A nanobody against a helical site on a DUF5069 protein

A tyrosine on one helix of the DUF5069 domain-containing protein from Verrucomicrobiota marks the site considered here, alongside a histidine, a glutamate and several aliphatic side chains. All structures and outcomes are computed rather than measured, with each swap judged from a prediction of the interface.

The target sequence is: MPSVPGLRSAREKVGRLVYFGRMLDKVRLHARGLLPPDFVTNLGYGVPRSLDGRCCTFLGVRYEALVARVLQGGSDEEILAWAHANGTPRSDADCELFNAFMSKRGWRDDGSETLRRRIVEFGLTGKPIDTYFDLFDYDEGRAS

The starting nanobody sequence is: EVQLVESGGGLVQAGGSLRLSCVASGITVRDNLLAWYRQPPGNERDWVATIFGTTISYADSVKGRFTVSRDNAKNTLYLQMNSLEPEDTATYYCWDYYRNIWGQGTLVTVSS

Computed backbone of the complex, before any changes:
């Protein structure tokens, strides 16, 4: 699959959090008309148990409030600081649990069946894909 | 089918006021994330304001001068622009975030 310029890996951290930077990239690309349609349907709460929704729930902010903040501009770090100030304070231990959950999503959990279906649909059968983060890396050309 | 139609633009002298309207169909202004953008002549679109529920956010360049409101019964989003400056000259658009639908725009020209 072709890469999506400007969309970082879900594994990249902003501050102490995986995924958050990728979520911001999706909002920014979408506002510019550069986010592929398959990603648009997954924005925010668009699908049950979305990673965007889980990240926002962890931070204690509504996805739509986060979008409004991203559209204002500013750095990833400024936006993360805003999320902490306007949401739920999170300890280092909380962030470790969040990172572990997000990084392992799709492995032996209620997302596993969908992940297995996606692997076949994307033509990635046989690749060492155990999680959605793995799937993204293979689908988007960061792994081969 | 979702449509957004802007109106209320025109020529105004610096210091003046205008109120823009964005009439929505196919979605409700109450329940959706909507934004105002503007595109100055020869430039990219700039974010102006966002509304979702009771939360409204503004670009620094318009804070205190522009106000977003809505009329749920008329399914209409408003942008009240006061103390207009020549730098506010632009085509103004409303935008539905989730569906990525833009209106056709309404031109505001602020003369000095």

Numbering is sequential along each chain, following no antibody scheme. Initially, the binder's Y97, in CDR3, rests against target H30, L43, Y63 and V67, hydrogen bonding to Y63 and, through the backbone, to H30. Binder Y98, L33 and F52 gather around target E64. Each mutant is built on the current lead, the best design to that point.

The first mutant combines L to N at position 33, F to Y at position 52 and Y to R at position 98, and its predicted binding is far inferior to the starting design's. All three original residues touch target E64, with L33 also meeting V67 and Y98 meeting Y63. The mutant has no reliable pose, and no single swap can be blamed.

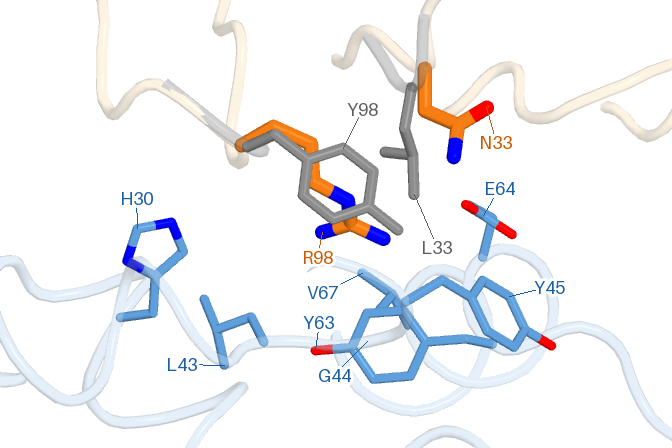
Y to R at position 98 and L to N at position 33 are laid onto the earlier pose, with old side chains gray, new ones orange and target residues, including Y63, E64 and V67, blue. In every panel, a dashed line is a polar contact in that particular model; some don't hold up in repeat predictions, and the text doesn't count them.

Swapping Y to F at both positions 97 and 98 renders the modelled binder much less sticky. The tyrosines hydrogen bond to target Y63 and E64 respectively, and phenylalanine keeps their rings without the hydroxyls. With the new placement uncertain, contacts cannot establish why the pair fares poorly.

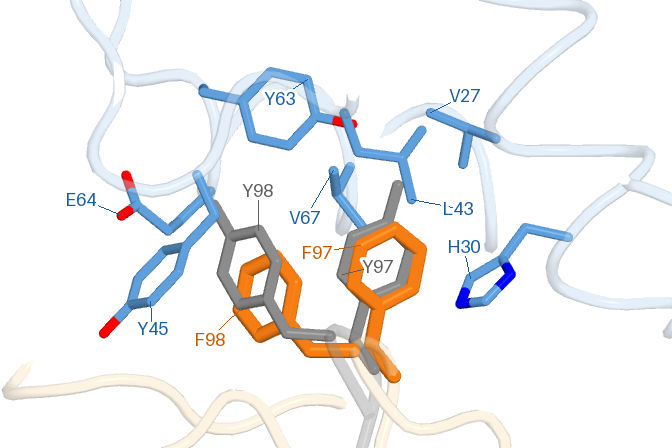
Y to F at positions 97 and 98 is shown beside target H30, Y63 and E64.

Incorporating Y to A at position 97 is expected to reduce affinity sharply. No dependable pose emerges, plausibly because a methyl group cannot span target H30, L43, Y63 and V67 as the ring does.

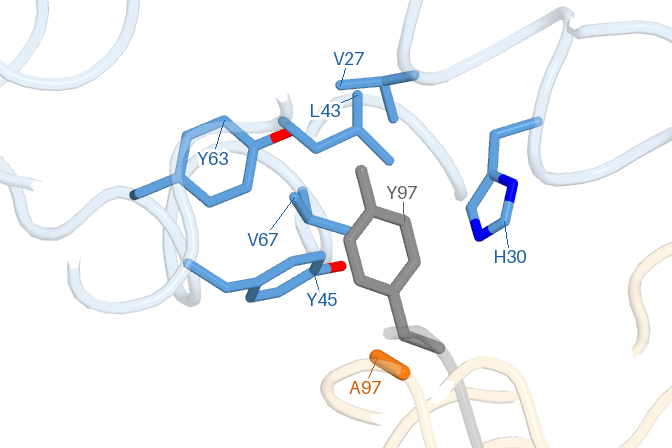
Y to A at position 97 is shown among target H30, L43, Y63 and V67.

The mutant with Y to L at position 97 is also far inferior in predicted binding. Its position on the target is unresolved. Leucine is hydrophobic but branched, which suggests that the surface around target H30 and Y63 needs a flat ring.

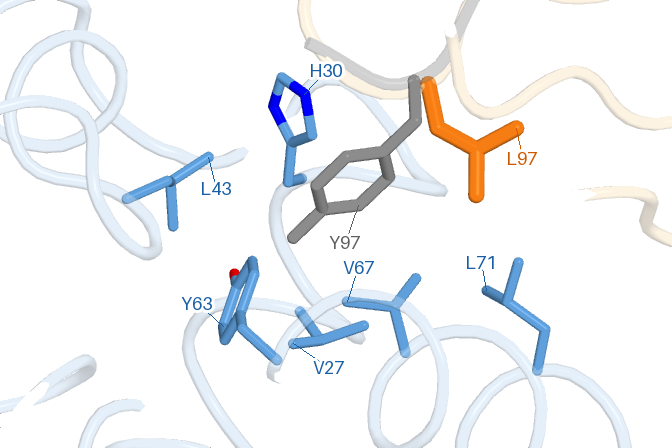
Y to L at position 97 is laid onto the earlier pose near target H30, Y63 and V67.

Swapping G to D at position 53, in CDR2, makes the binder stickier in the prediction. Glycine has no lasting contact, whereas aspartate grazes target R62, so charge attraction may be responsible. Although binder W95 loses its contact with target L71, this mutant becomes the current lead.

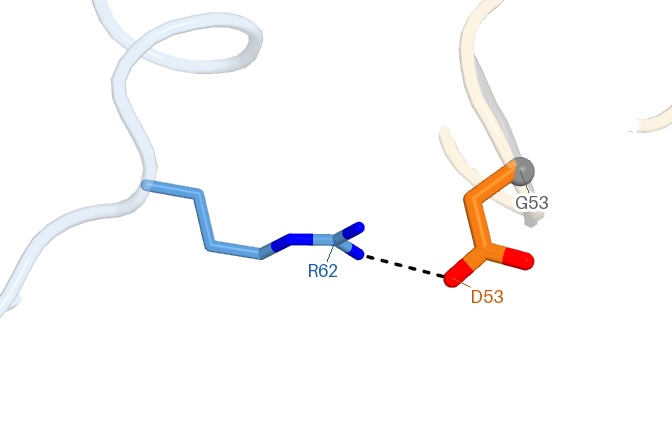
G to D at position 53 is shown with target R62.

Introducing L to N at position 33 alone is predicted to lower affinity greatly. This CDR1 leucine lies against target E64 and V67, and the mutant finds no convincing pose. A polar amide probably makes a poor cover for the valine.

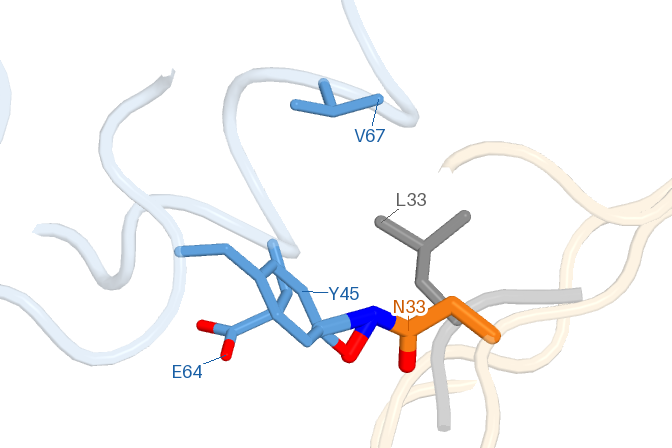
L to N at position 33 is shown beside target Y45, E64 and V67.

A mutant with N to S at position 32, T to I at position 55 and Y to F at position 97 shows superior computed binding. Position 32 makes no steady contact either way, while I55 gains a nonpolar contact with target A65. F97 gives up the hydrogen bond to target Y63, keeps the other contacts and adds V27. Binder S57 loses its hydrogen bond to target Q72. Added hydrophobic packing may outweigh these losses, though credit cannot be divided. All three swaps are carried forward.

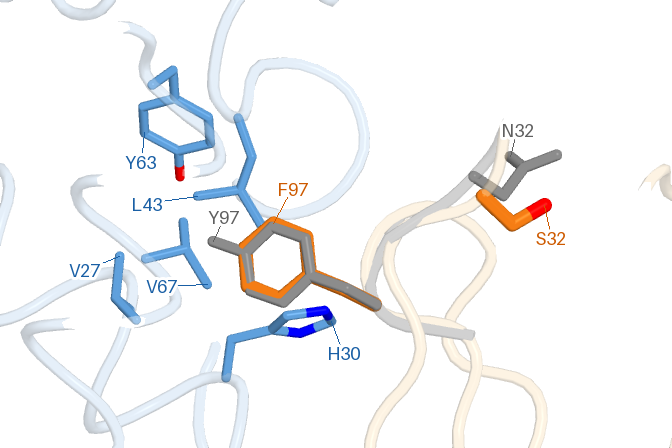
Y to F at position 97 and N to S at position 32 are shown with target V27, H30 and Y63.

Together, F to K at position 52 and S to T at position 57 leave the modelled binder much less sticky. F52 lies against target R62 and E64, but lysine keeps only E64, and binder I55 loses target A65. Position 57 touches target Q72 either way, so the missing ring is the likelier cause.

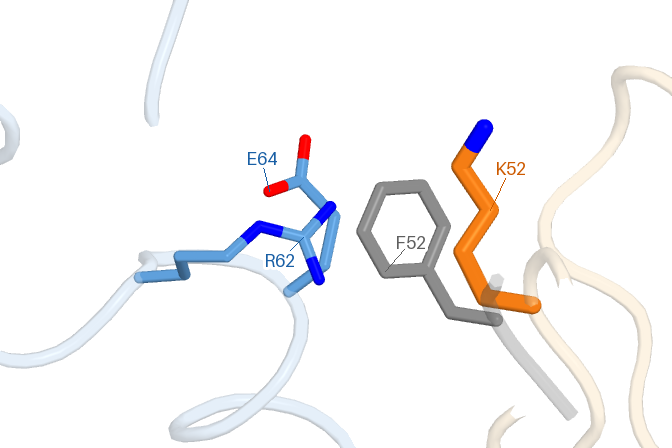
F to K at position 52 is shown beside target R62 and E64.

Incorporating S to T at position 57 with Y to F at position 98 is expected to boost affinity. T57 stays against target Q72. F98 loses the hydrogen bond to target E64 but still touches E64 and Y63 and now reaches L43, perhaps extending the hydrophobic patch. Both swaps join the current lead. It now holds the two phenylalanines that fared poorly in the starting design, so their effect appears to depend on the surrounding sequence.

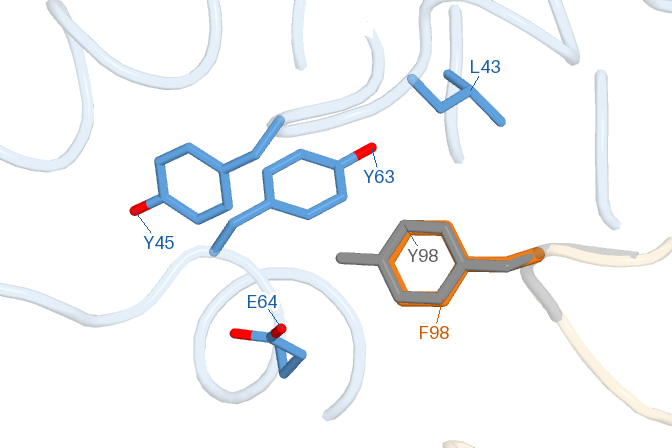
Y to F at position 98 is shown with target L43, Y63 and E64.

Set against this lead, the mutant with F to L at position 52 is far inferior in predicted binding. Leucine keeps target E64 and gains A65 but leaves R62, while binder I55 loses its own contact with A65. A broad aromatic face probably suits the long arginine and glutamate side chains better.

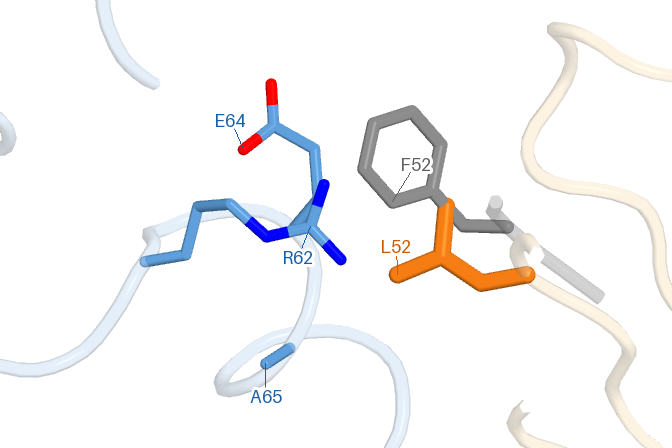
F to L at position 52 is shown with target R62, E64 and A65.

Combining T to A at position 50, T to I at position 57 and F to L at position 97 makes the binder far less sticky in the model. The threonines ordinarily touch target A68 and Q72, and no trustworthy pose remains. Losing the ring at position 97 may suffice, given the earlier leucine result.

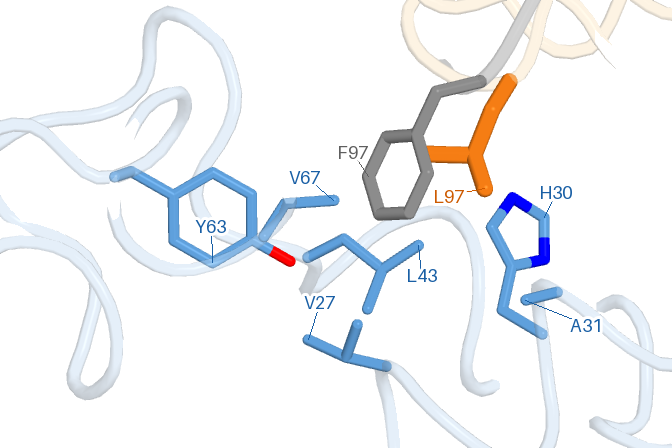
F to L at position 97 is shown among target V27, H30, L43 and Y63.

Introducing T to Q at position 50 with T to I at position 57 is predicted to cut affinity severely. The mutant cannot be placed with confidence. Glutamine may be too long to sit against target A68, or isoleucine may suit the polar Q72 poorly.

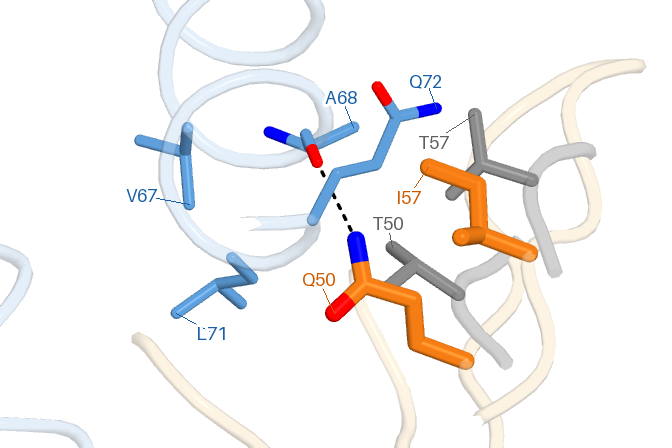
T to Q at position 50 and T to I at position 57 are shown near target A68 and Q72.

The mutant with T to A at position 50, F to Y at position 97 and N to I at position 100 has far inferior computed binding. In the current lead, T50 meets target A68, while F97 and N100 share target H30. The new contacts are uncertain, but tyrosine served at position 97 in earlier leads, which points tentatively to the other swaps.

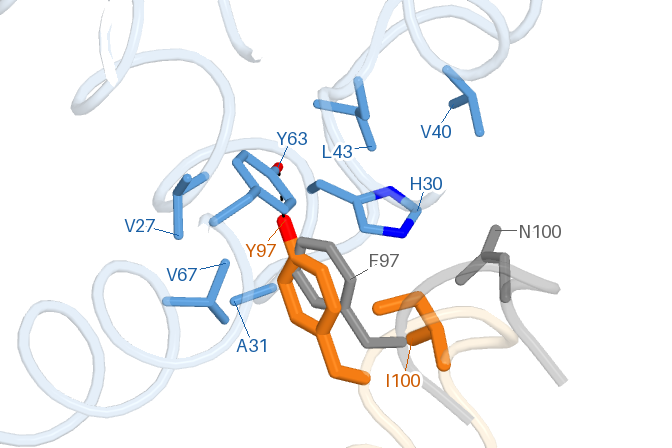
F to Y at position 97 and N to I at position 100 are shown near target H30, A31 and Y63.

Swapping F to G at position 52 and F to Y at position 98 renders the modelled binder less sticky. Glycine gives up target R62 and E64, and Y98 keeps Y63 but not L43 or E64. Reduced packing may account for the decline, though the contacts do not explain why it is milder than with lysine or leucine at position 52.

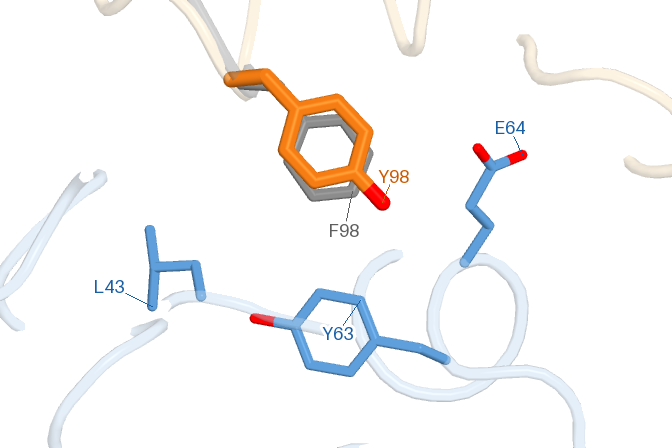
F to Y at position 98 is shown beside target L43, Y63 and E64.

Incorporating I to G at position 55 and F to M at position 97 is expected to reduce affinity greatly. No reliable pose results. Glycine removes the side chain that meets target A65, and flexible methionine replaces the ring beside target H30 and Y63; either could contribute.

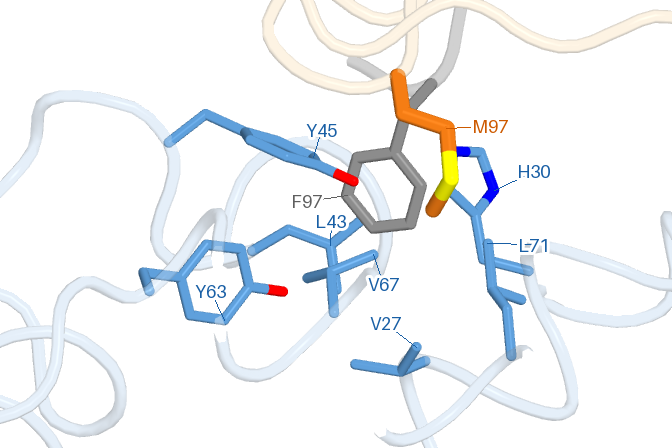
F to M at position 97 is shown among target V27, H30, Y63 and V67.

The mutant with F to Q at position 97 is far inferior to the current lead in predicted binding. Its placement is unresolved, and a polar amide is presumably ill suited to target V27, L43 and V67, which the ring covers.

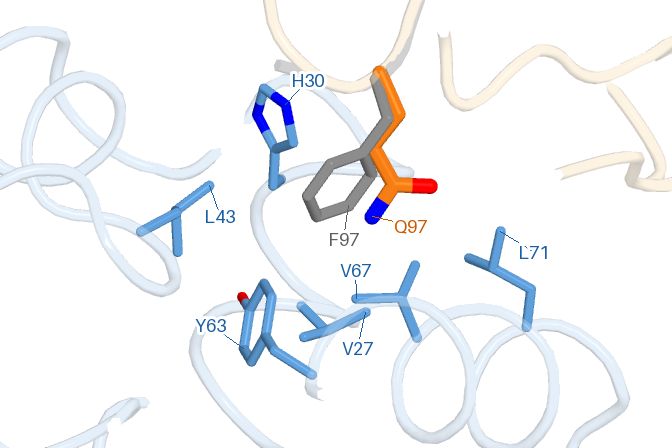
F to Q at position 97 is laid onto the earlier pose near target V27, L43 and V67.

The best design overall carries six swaps, giving S32, D53, I55, T57, F97 and F98. It is predicted to bind far better than the start, with a confidently modelled interface in which binder D53 forms a salt bridge with target R62.

Its sequence is: EVQLVESGGGLVQAGGSLRLSCVASGITVRDSLLAWYRQPPGNERDWVATIFDTIITYADSVKGRFTVSRDNAKNTLYLQMNSLEPEDTATYYCWDFFRNIWGQGTLVTVSS

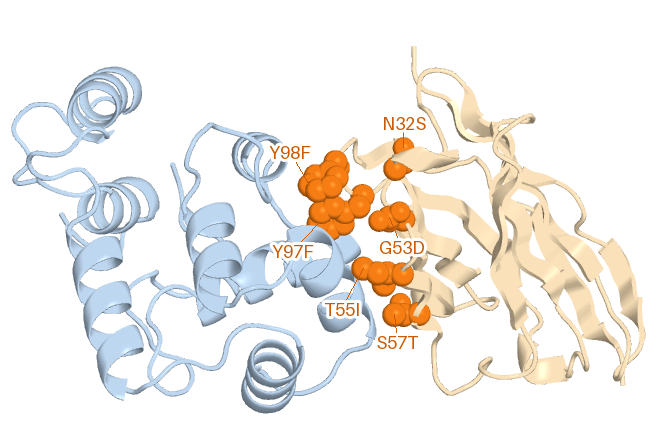
The final complex shows the target in pale blue and the binder in pale orange, with side chains that differ from the start as orange spheres.

The predictions favor a binder built around aromatic rings: position 97 among target V27, H30, L43, Y63 and V67, position 98 against L43, Y63 and E64, and position 52 across R62 and E64. Phenylalanine fills all three in the best design, although the pair at 97 and 98 is favored only alongside other swaps. The predictions also favor leucine at position 33 and aspartate at 53, facing target R62. Isoleucine at 55, threonines at 50 and 57 and asparagine at 100 are supported only by combined swaps, while binder W47 and W95 make contacts that remain untested. The changes to avoid are nonaromatic side chains at 97 or 52 and a polar amide at 33.